Q: The target is a TerD family protein from Cyanobacteriota: MSIDLDRGGILNLTREFPGLRYAGIGLGWDLNPDRAEEAFDLDASVFMLGADRQIPNELFFVFYNNLKSPDGAIEHFGDSRTGEGSGDDESIEIDLSRVSPDIEEILFVVTIHDSEVRNQNFGRIQNAFIRIYDISTNIEILRYNLQEQFSQETAIEFGKLYRQSDAWVFQALGCGYSDRLQSFVDRYAS

The starting design is a 91-residue minibinder: SSSSSSSSDGRIDLRGAAYQARHRYMFTLKRLRRLIRRLRAARASGSSSSAGGFTEEDRRRARRAIRYLRASGFLTPRARRRLERYERLLQ

A model of the two together, with the target as the first chain:
């Protein structure tokens, strides 16, 4: 049975799902229906952060131009590997056992590309979510449906995985910003 | 092709030409996947009017996207196999 989280909700994945090794991260959203295509170009990005909340080097920033982390733990797919039935628009796969010991936090960010030029924001996005599923079974473990009413925000820190003792913990964040992806790069790759 | 994706001081600057080119490729692939999703939905419904349809313009857009992606220089073996499947669906 999938666990529905609210913003700020926490789930200890290791304790609740002791056999979980290969975690799938699905992100999805509904766009306003317009075939003329002011198509929102949402990018999902991953920042793998050390204890100083910085990426150790540029390769620990996983996004459209760097699809695999150097530890072999994370792969970003430009499409859902679970198929259209899941509703995912973006999928990320994590081998939790291979995450470098230098990494304390794995942060998931969604941004709207060229939002300023196109006058786009998350106020026009509906039913956004992040979910975690067990890749080996394709069973959804938890889901966070974005419930916040955004208006001008162009980026969201959706959620994160972090270490707590010998466990991986997921926290739903849902923090909105009027920033571009570069702003997060500047913050976390300083 | 140029692979310089970082600034000269090692900082990541997403305005760089290599990043822009890669993003255009990924965005084109995303749009193509959404068009294919609409095609599959239209076929599953059995009625072009009920699904909003999949038009000849949509088909032309999908074919243009495939040509761009094939010429881009970023095509992985996985993406190439996917494009082959999409081409068959568009026939």
């Amino acid at each position: 049975m999938s666990i529905d989280l609210d913003r700020g909700g926490i789930l200890n994945l290791t304790r609740e799902f002791p056999g979980l090794r290969y975690a799938g991260i699905g992100l999805g959203w509904d766009l306003n229906p317009d075939r003329a295509e002011e198509a929102f170009d949402l990018d999902a990005s991953v920042f793998m952060l050390g204890a100083d909340r910085q990426i150790p080097n540029e390769l620990f920033f996983v996004f459209y131009n760097n699809l695999k982390s150097p530890d072999g733990a994370i792969e970003h797919f430009g499409d859902s590997r679970t198929g259209e039935g899941s509703g995912d628009d973006e999928s990320i796969e994590i081998d939790l056992s291979r995450v470098s010991p230098d990494i304390e936090e794995i942060l998931f960010v969604v941004t709207i590309h060229d939002s300023e030029v196109r006058n786009q924001n998350f106020g026009r996005i509906q039913n956004a979510f992040i979910r975690i599923y067990d890749i080996s079974t394709n069973i959804e473990i938890l889901r966070y449906n974005l419930q916040e009413q955004f208006s001008q925000e162009t980026a969201i820190e959706f959620g994160k995985l972090y270490r707590q003792s010998d466990a991986w913990v997921f926290q739903a964040l849902g923090c909105g910003y009027s920033d571009r992806l570069q702003s997060f790069v500047d913050r976390y790759a300083s | 092709s140029s692979s310089s994706s970082s600034s000269s001081d090692g900082r990541i600057d997403l305005r760089g030409a290599a990043y822009q080119a890669r993003h255009r490729y990924m965005f084109t692939l995303k749009r193509l996947r959404r068009l294919i999703r609409r095609l599959r939905a239209a076929r599953a419904s059995g009625s072009s009017s009920s699904a909003g349809g999949f038009t000849e313009e949509d088909r032309r857009r999908a074919r243009r996207a495939i040509r761009y992606l094939r010429a881009s220089g970023f095509l992985t073996p996985r993406a190439r196999r996917r494009l082959e499947r999409y081409e068959r669906l568009l026939q």

Where do they meet?

A: The binder's first helix lays His23, Lys30, Arg34 and Arg37 against an acidic patch that includes target Asp41, Asp43, Asp89 and Glu90. In the preceding loop, binder Ile12 and Leu14 reach a more hydrophobic surface around target Phe63, Leu181 and Val185. All structures here are modeled, so every effect on binding is a prediction.

Q: What consequence does swapping D13N/R22Q/F27Y into the binder have?

A: Predicted binding weakens, so the start remains the running best. Binder Gln22 keeps arginine's packing on target Tyr64 and Asn65 and adds a backbone hydrogen bond. Tyr27 still meets target Asp41, and Asn13 only grazes target Gln182. Binder Arg15 now lies near target Arg180, a possible repulsion, but the cause is unclear.

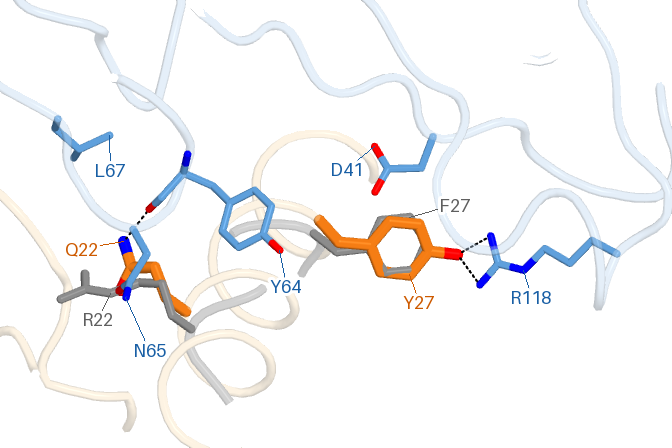
R22Q and F27Y near target Asp41, Tyr64 and Asn65, with old side chains gray, new ones orange and target residues blue. Dashes in these pictures mark polar contacts in a single prediction; some don't hold up in repeat predictions, and the text doesn't count them.

Q: Is binding gained or reduced with S5E?

A: Neither; it is predicted to stay about level, and the swap is not kept. Neither serine nor glutamate at this loop position makes lasting contact with the target.

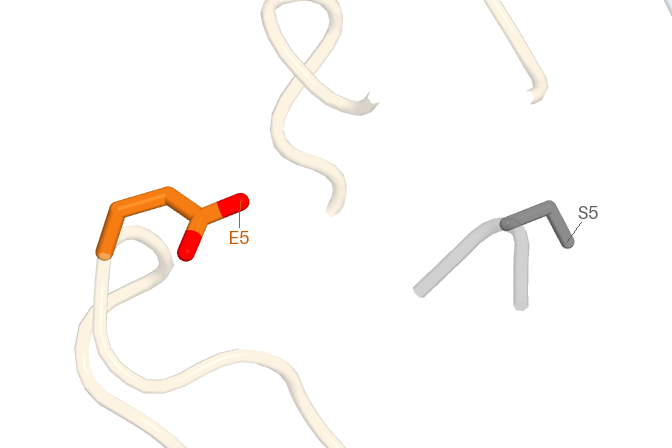
S5E, with the old binder laid onto the new pose and no target residue close enough to draw.

Q: Is K30R/R33N/R40V deleterious?

A: No, it is predicted to be roughly neutral, and the start stays. Binder Arg30 preserves lysine's salt bridges to target Asp41, Asp43 and Glu90. Asn33 hydrogen-bonds to target Asp79 instead of the Gly78 backbone, while Val40 gives up the bridge to target Glu84. Gains and losses may cancel.

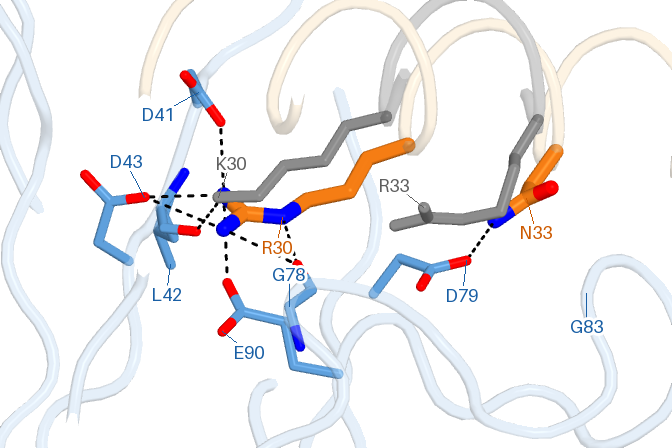
K30R and R33N among target Asp41, Asp43, Asp79 and Glu90.

Q: Should I worry about R11K/K30F/R78M?

A: Yes, predicted binding is far worse, and the swaps are dropped. The model cannot place the binder reliably. Phenylalanine puts a bulky, uncharged ring where binder Lys30 paired with target carboxylates. That is a plausible cause, since binder Arg11 and Arg78 had little contact, but it isn't isolated.

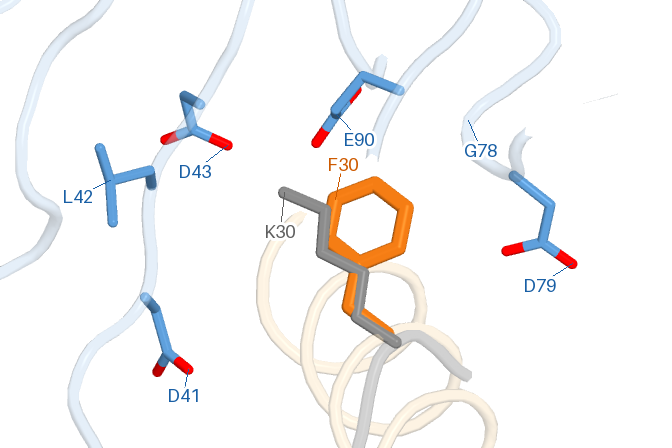
K30F beside target Asp41, Asp43 and Glu90.

Q: So if I introduce F27I, does binding go down?

A: No, it is predicted to go up, making this the running best. Binder Ile27, in the first helix, keeps phenylalanine's contact with target Asp41 and adds His113. Binder Arg31 also gains a salt bridge to Asp41, though it nears the target's positive Arg118. The smaller, branched side chain may let the helix settle more snugly.

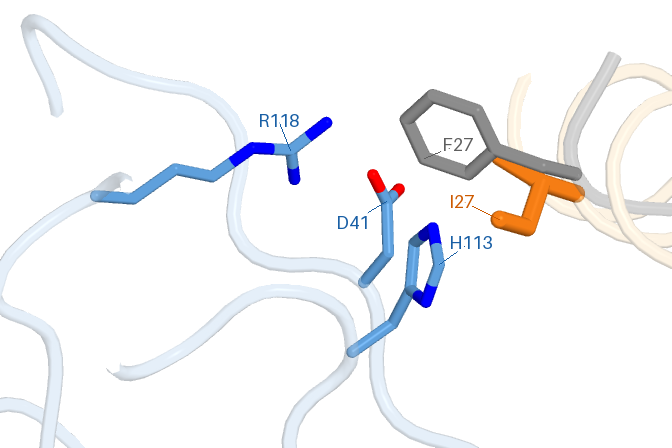
F27I with target Asp41, His113 and Arg118.

Q: Would I27Y/E57R/R85Q compromise the binder's hold?

A: Yes, severely in the prediction, so Ile27 stays. Binder Tyr27 touches target Asp41 but loses His113, supporting the idea that a ring fits less well here. Binder positions 57 and 85, in the other helices, make no lasting target contact before or after, though indirect effects are possible.

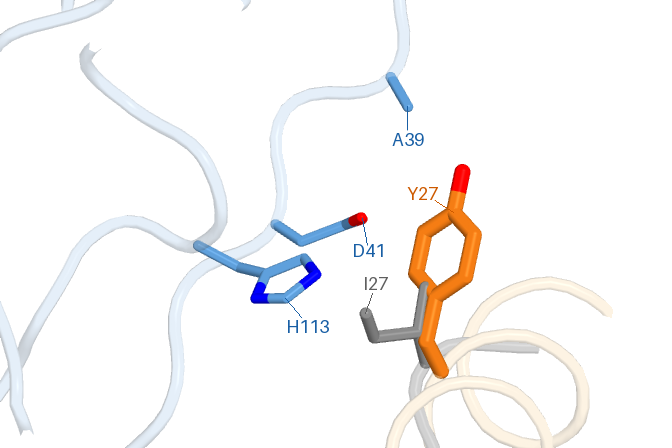
I27Y near target Ala39, Asp41 and His113.

Q: What does I27R/K30R/R31K do to binding?

A: It weakens in the model, and nothing is kept. Binder Arg27 adds a salt bridge to target Asp41 and a hydrogen bond to His113, but brings another positive charge near target Arg118. Binder Arg30 and Lys31 preserve their predecessors' bridges. Crowded positive charges may outweigh the new bonds.

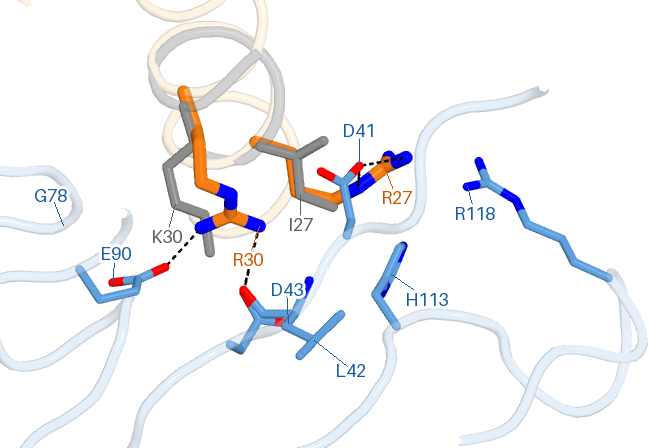
I27R and K30R with target Asp41, Asp43, Glu90, His113 and Arg118.

Q: Does L14H/R31G/R34Q gain or lose binding?

A: It loses heavily by prediction and is discarded. No dependable complex emerges. Binder Leu14 nestled against target Phe63 and Leu181, a surface that polar histidine probably suits poorly. Gly31 and Gln34 also remove the charges that paired with target Asp41 and Asp89, so any of these could contribute.

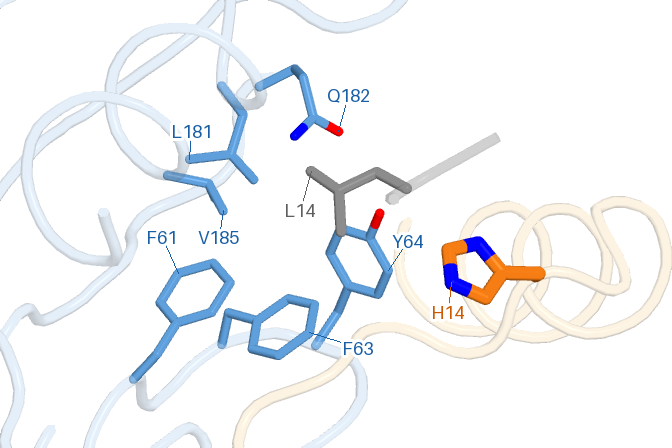
L14H near target Phe63, Leu181 and Gln182, with the variant laid onto the earlier design's pose.

Q: Is Y19H/R22N/R78Y harmful to binding?

A: Yes, the predicted loss is large, and the running best stands. Binder His19 keeps tyrosine's packing and adds a hydrogen bond to target Asn65. The shorter Asn22 no longer reaches target Tyr64, and Tyr78 finds no stable partner. These modest changes don't explain so large a drop.

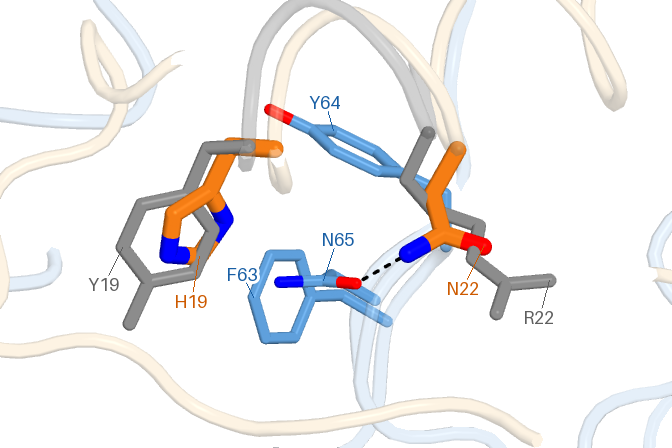
Y19H and R22N beside target Phe63, Tyr64 and Asn65.

Q: Is R11F/L14Y/K30E cause for concern?

A: Yes, binding is predicted to worsen sharply, so the set is dropped. The binder's placement becomes uncertain. Its Glu30 would face target Asp43 and Glu90, turning attraction into repulsion, and Tyr14 may be too large for leucine's niche. Binder Arg11 had no lasting contact to lose.

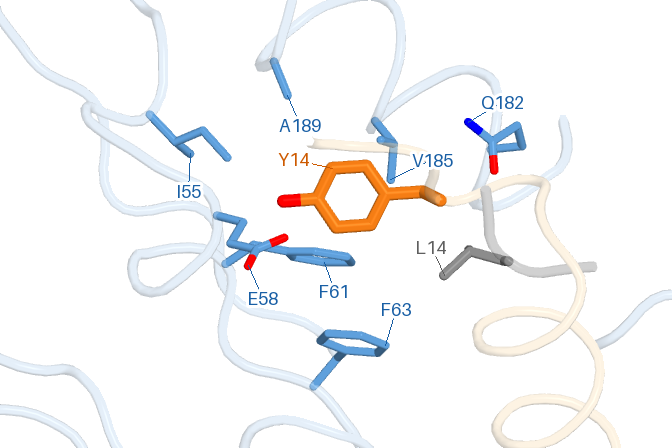
L14Y near target Phe61, Phe63, Gln182 and Val185.

Q: If I make I12N/L14M/R78M, does binding fall?

A: Yes, steeply in the prediction, and none carries forward. Again there is no trustworthy pose. Polar Asn12 replaces a binder isoleucine that lay against target Glu58 and Val185, and Met14 is hydrophobic but shaped differently from leucine. The loop may need its branched side chains, though R78M clouds that inference.

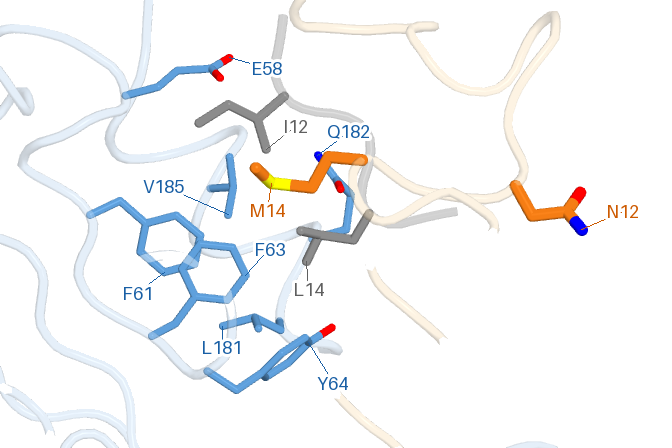
I12N and L14M with target Glu58, Phe63, Leu181 and Val185.

Q: Would S6K likely loosen the hold?

A: Unlikely; the modeled hold stays about the same, and the swap is left out. Binder Lys6 forms a salt bridge to target Glu58 where serine had no partner. A charge pair on a presumably flexible, exposed loop may be worth little.

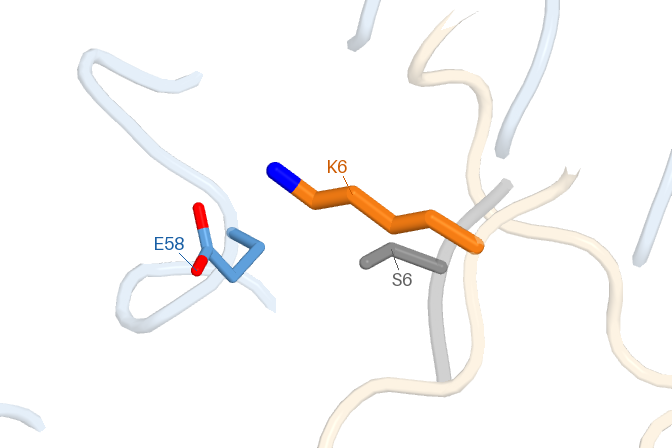
S6K beside target Glu58.

Q: What follows for binding from L14A/I27V/R34Q?

A: It is predicted to become much weaker, so the running best holds. Binder Ala14 keeps the backbone hydrogen bond to target Gln182 but loses Phe63. Val27 loses target His113, and Gln34 reduces the salt bridge with target Asp89 to a hydrogen bond. Each side chain shrinks, and new bridges elsewhere apparently don't compensate.

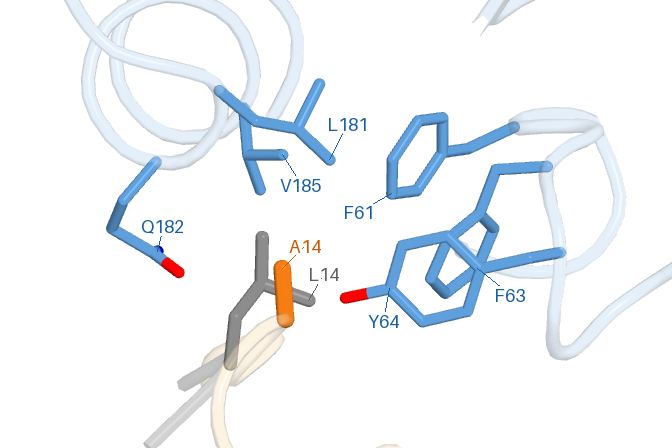
L14A with target Phe63, Tyr64, Leu181 and Gln182.

Q: Is binding gained or reduced with S3V/L29Y/R33F?

A: Gained, by prediction, and this becomes the running best. Binder Tyr29 packs and hydrogen-bonds with target Asp79, which leucine did not engage. Phe33 trades arginine's backbone hydrogen bond for broader contact across target Asp79, Ser80 and Asp89. Binder Arg78 also bridges to Asp79, while Val3 stays clear. The rings probably help by covering this target loop, though neither is tested alone.

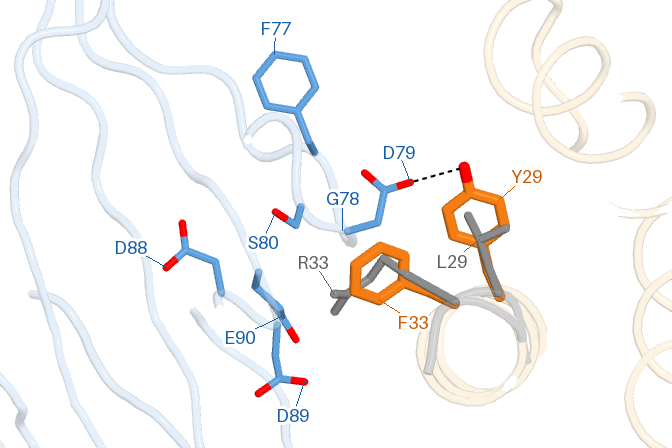
L29Y and R33F around target Asp79, Ser80 and Asp89.

Q: Is R11K/K30G/R40Q deleterious?

A: No, it looks about neutral in the model, and it isn't adopted. Binder Gly30 loses all of lysine's contacts, Gln40 loses the bridge to target Glu84, and Lys11 stays peripheral. The pose shifts, with binder Tyr25 taking over from Tyr29 at target Asp79. That rearrangement may compensate, so a positive charge at position 30 isn't indispensable.

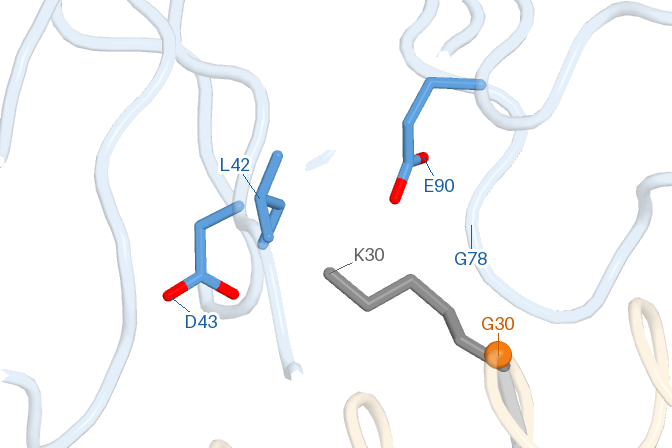
K30G near target Leu42, Asp43, Gly78 and Glu90.

Q: Should R22Q/H23R/Y29L worry me?

A: Yes, predicted binding is much worse, and the swaps are rejected. Binder Leu29 surrenders tyrosine's grip on target Asp79, and Gln22 loses a hydrogen bond to the target's Tyr64 backbone. Arg23 gains a salt bridge to target Asp43 but loses histidine's hydrogen bond to Tyr64. Fit may matter more than added charge here.

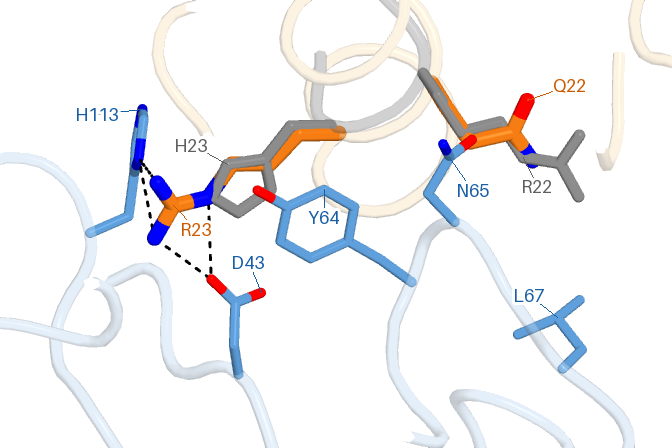
R22Q and H23R with target Asp43, Tyr64, Asn65 and His113.

Q: So with Y19V/K30V/F33H, does binding go down?

A: Yes, it drops greatly in the prediction, leaving the running best in place. No reliable pose is found. Binder Val30 cannot bridge to target Asp43 and Glu90 and, unlike glycine, leaves a greasy group facing them. His33 and Val19 also alter side chains that touched the target, so blame can't be assigned.

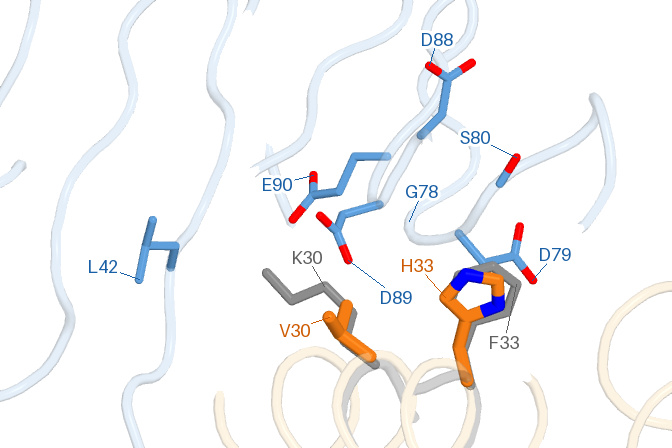
K30V and F33H near target Asp79, Asp89 and Glu90, with the variant laid onto the earlier design's pose.

Q: Would S6L/Y19V/R78Y compromise the hold?

A: Unlikely; the predicted hold tightens, giving a new running best. Binder Leu6 lies against target Glu58, which serine missed. Tyr78, in the third helix, exchanges arginine's salt bridge with target Asp79 for a hydrogen bond and packs against Phe77 and Arg81 without the charge repulsion. Val19 keeps target Asn65 but loses Phe63, and binder Val3 gains a backbone hydrogen bond to Asn65. Both Y19V and R78Y appeared in weaker designs, so their partners evidently matter.

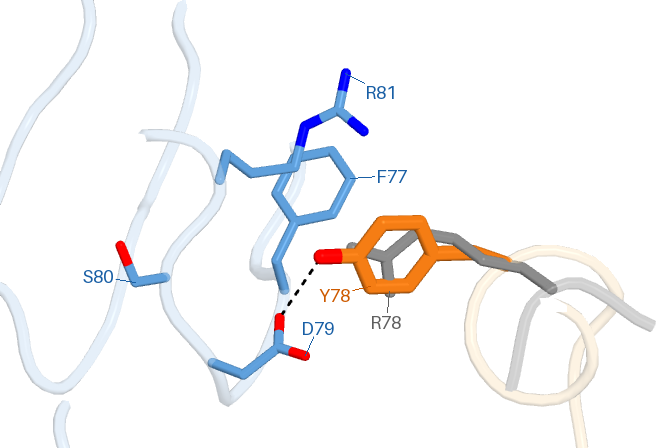
R78Y with target Phe77, Asp79, Ser80 and Arg81.

Q: Which design is best overall?

A: That one, carrying S3V/S6L/Y19V/F27I/L29Y/R33F/R78Y. Its interface is modeled with confidence, and it is predicted to bind far better than the start.

Its sequence is: SSVSSLSSDGRIDLRGAAVQARHRYMITYKRLFRLIRRLRAARASGSSSSAGGFTEEDRRRARRAIRYLRASGFLTPYARRRLERYERLLQ

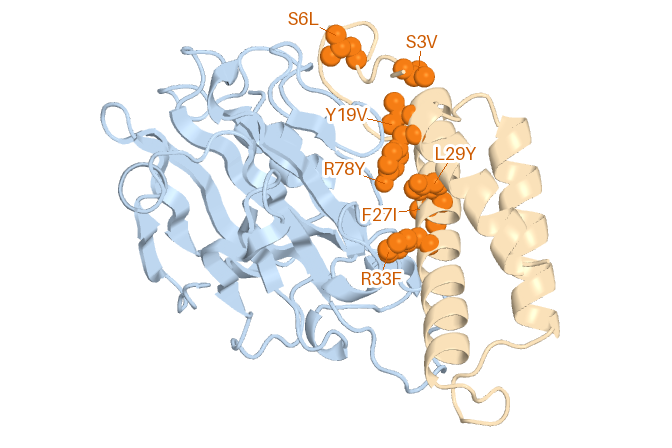
The final complex, target pale blue and binder pale orange, with side chains that differ from the start as orange spheres.

Q: What does this target want from a binder?

A: The predictions favor branched hydrophobic side chains at binder positions 12 and 14, against target Phe61, Phe63, Leu181 and Val185. Every design that replaces Leu14 fares far worse, though always with other swaps alongside.

Along the first helix, they favor His23 at target Asp43 and Tyr64, and Ile27 at target Asp41 and His113, the only gain traced to a single swap. Positive side chains at binder 30, 31, 34 and 37 match target Asp41, Asp43, Asp89 and Glu90. The target's Phe77 to Arg81 stretch seems to welcome aromatic rings, supplied by binder Tyr29, Phe33 and Tyr78.

They argue against rings or arginine at binder 27, acidic or hydrophobic side chains at 30, and shortening Arg22 or Arg34, although most of that evidence comes from combined swaps. Even on this acidic surface, the predictions favor close packing around the existing salt bridges over simply adding more.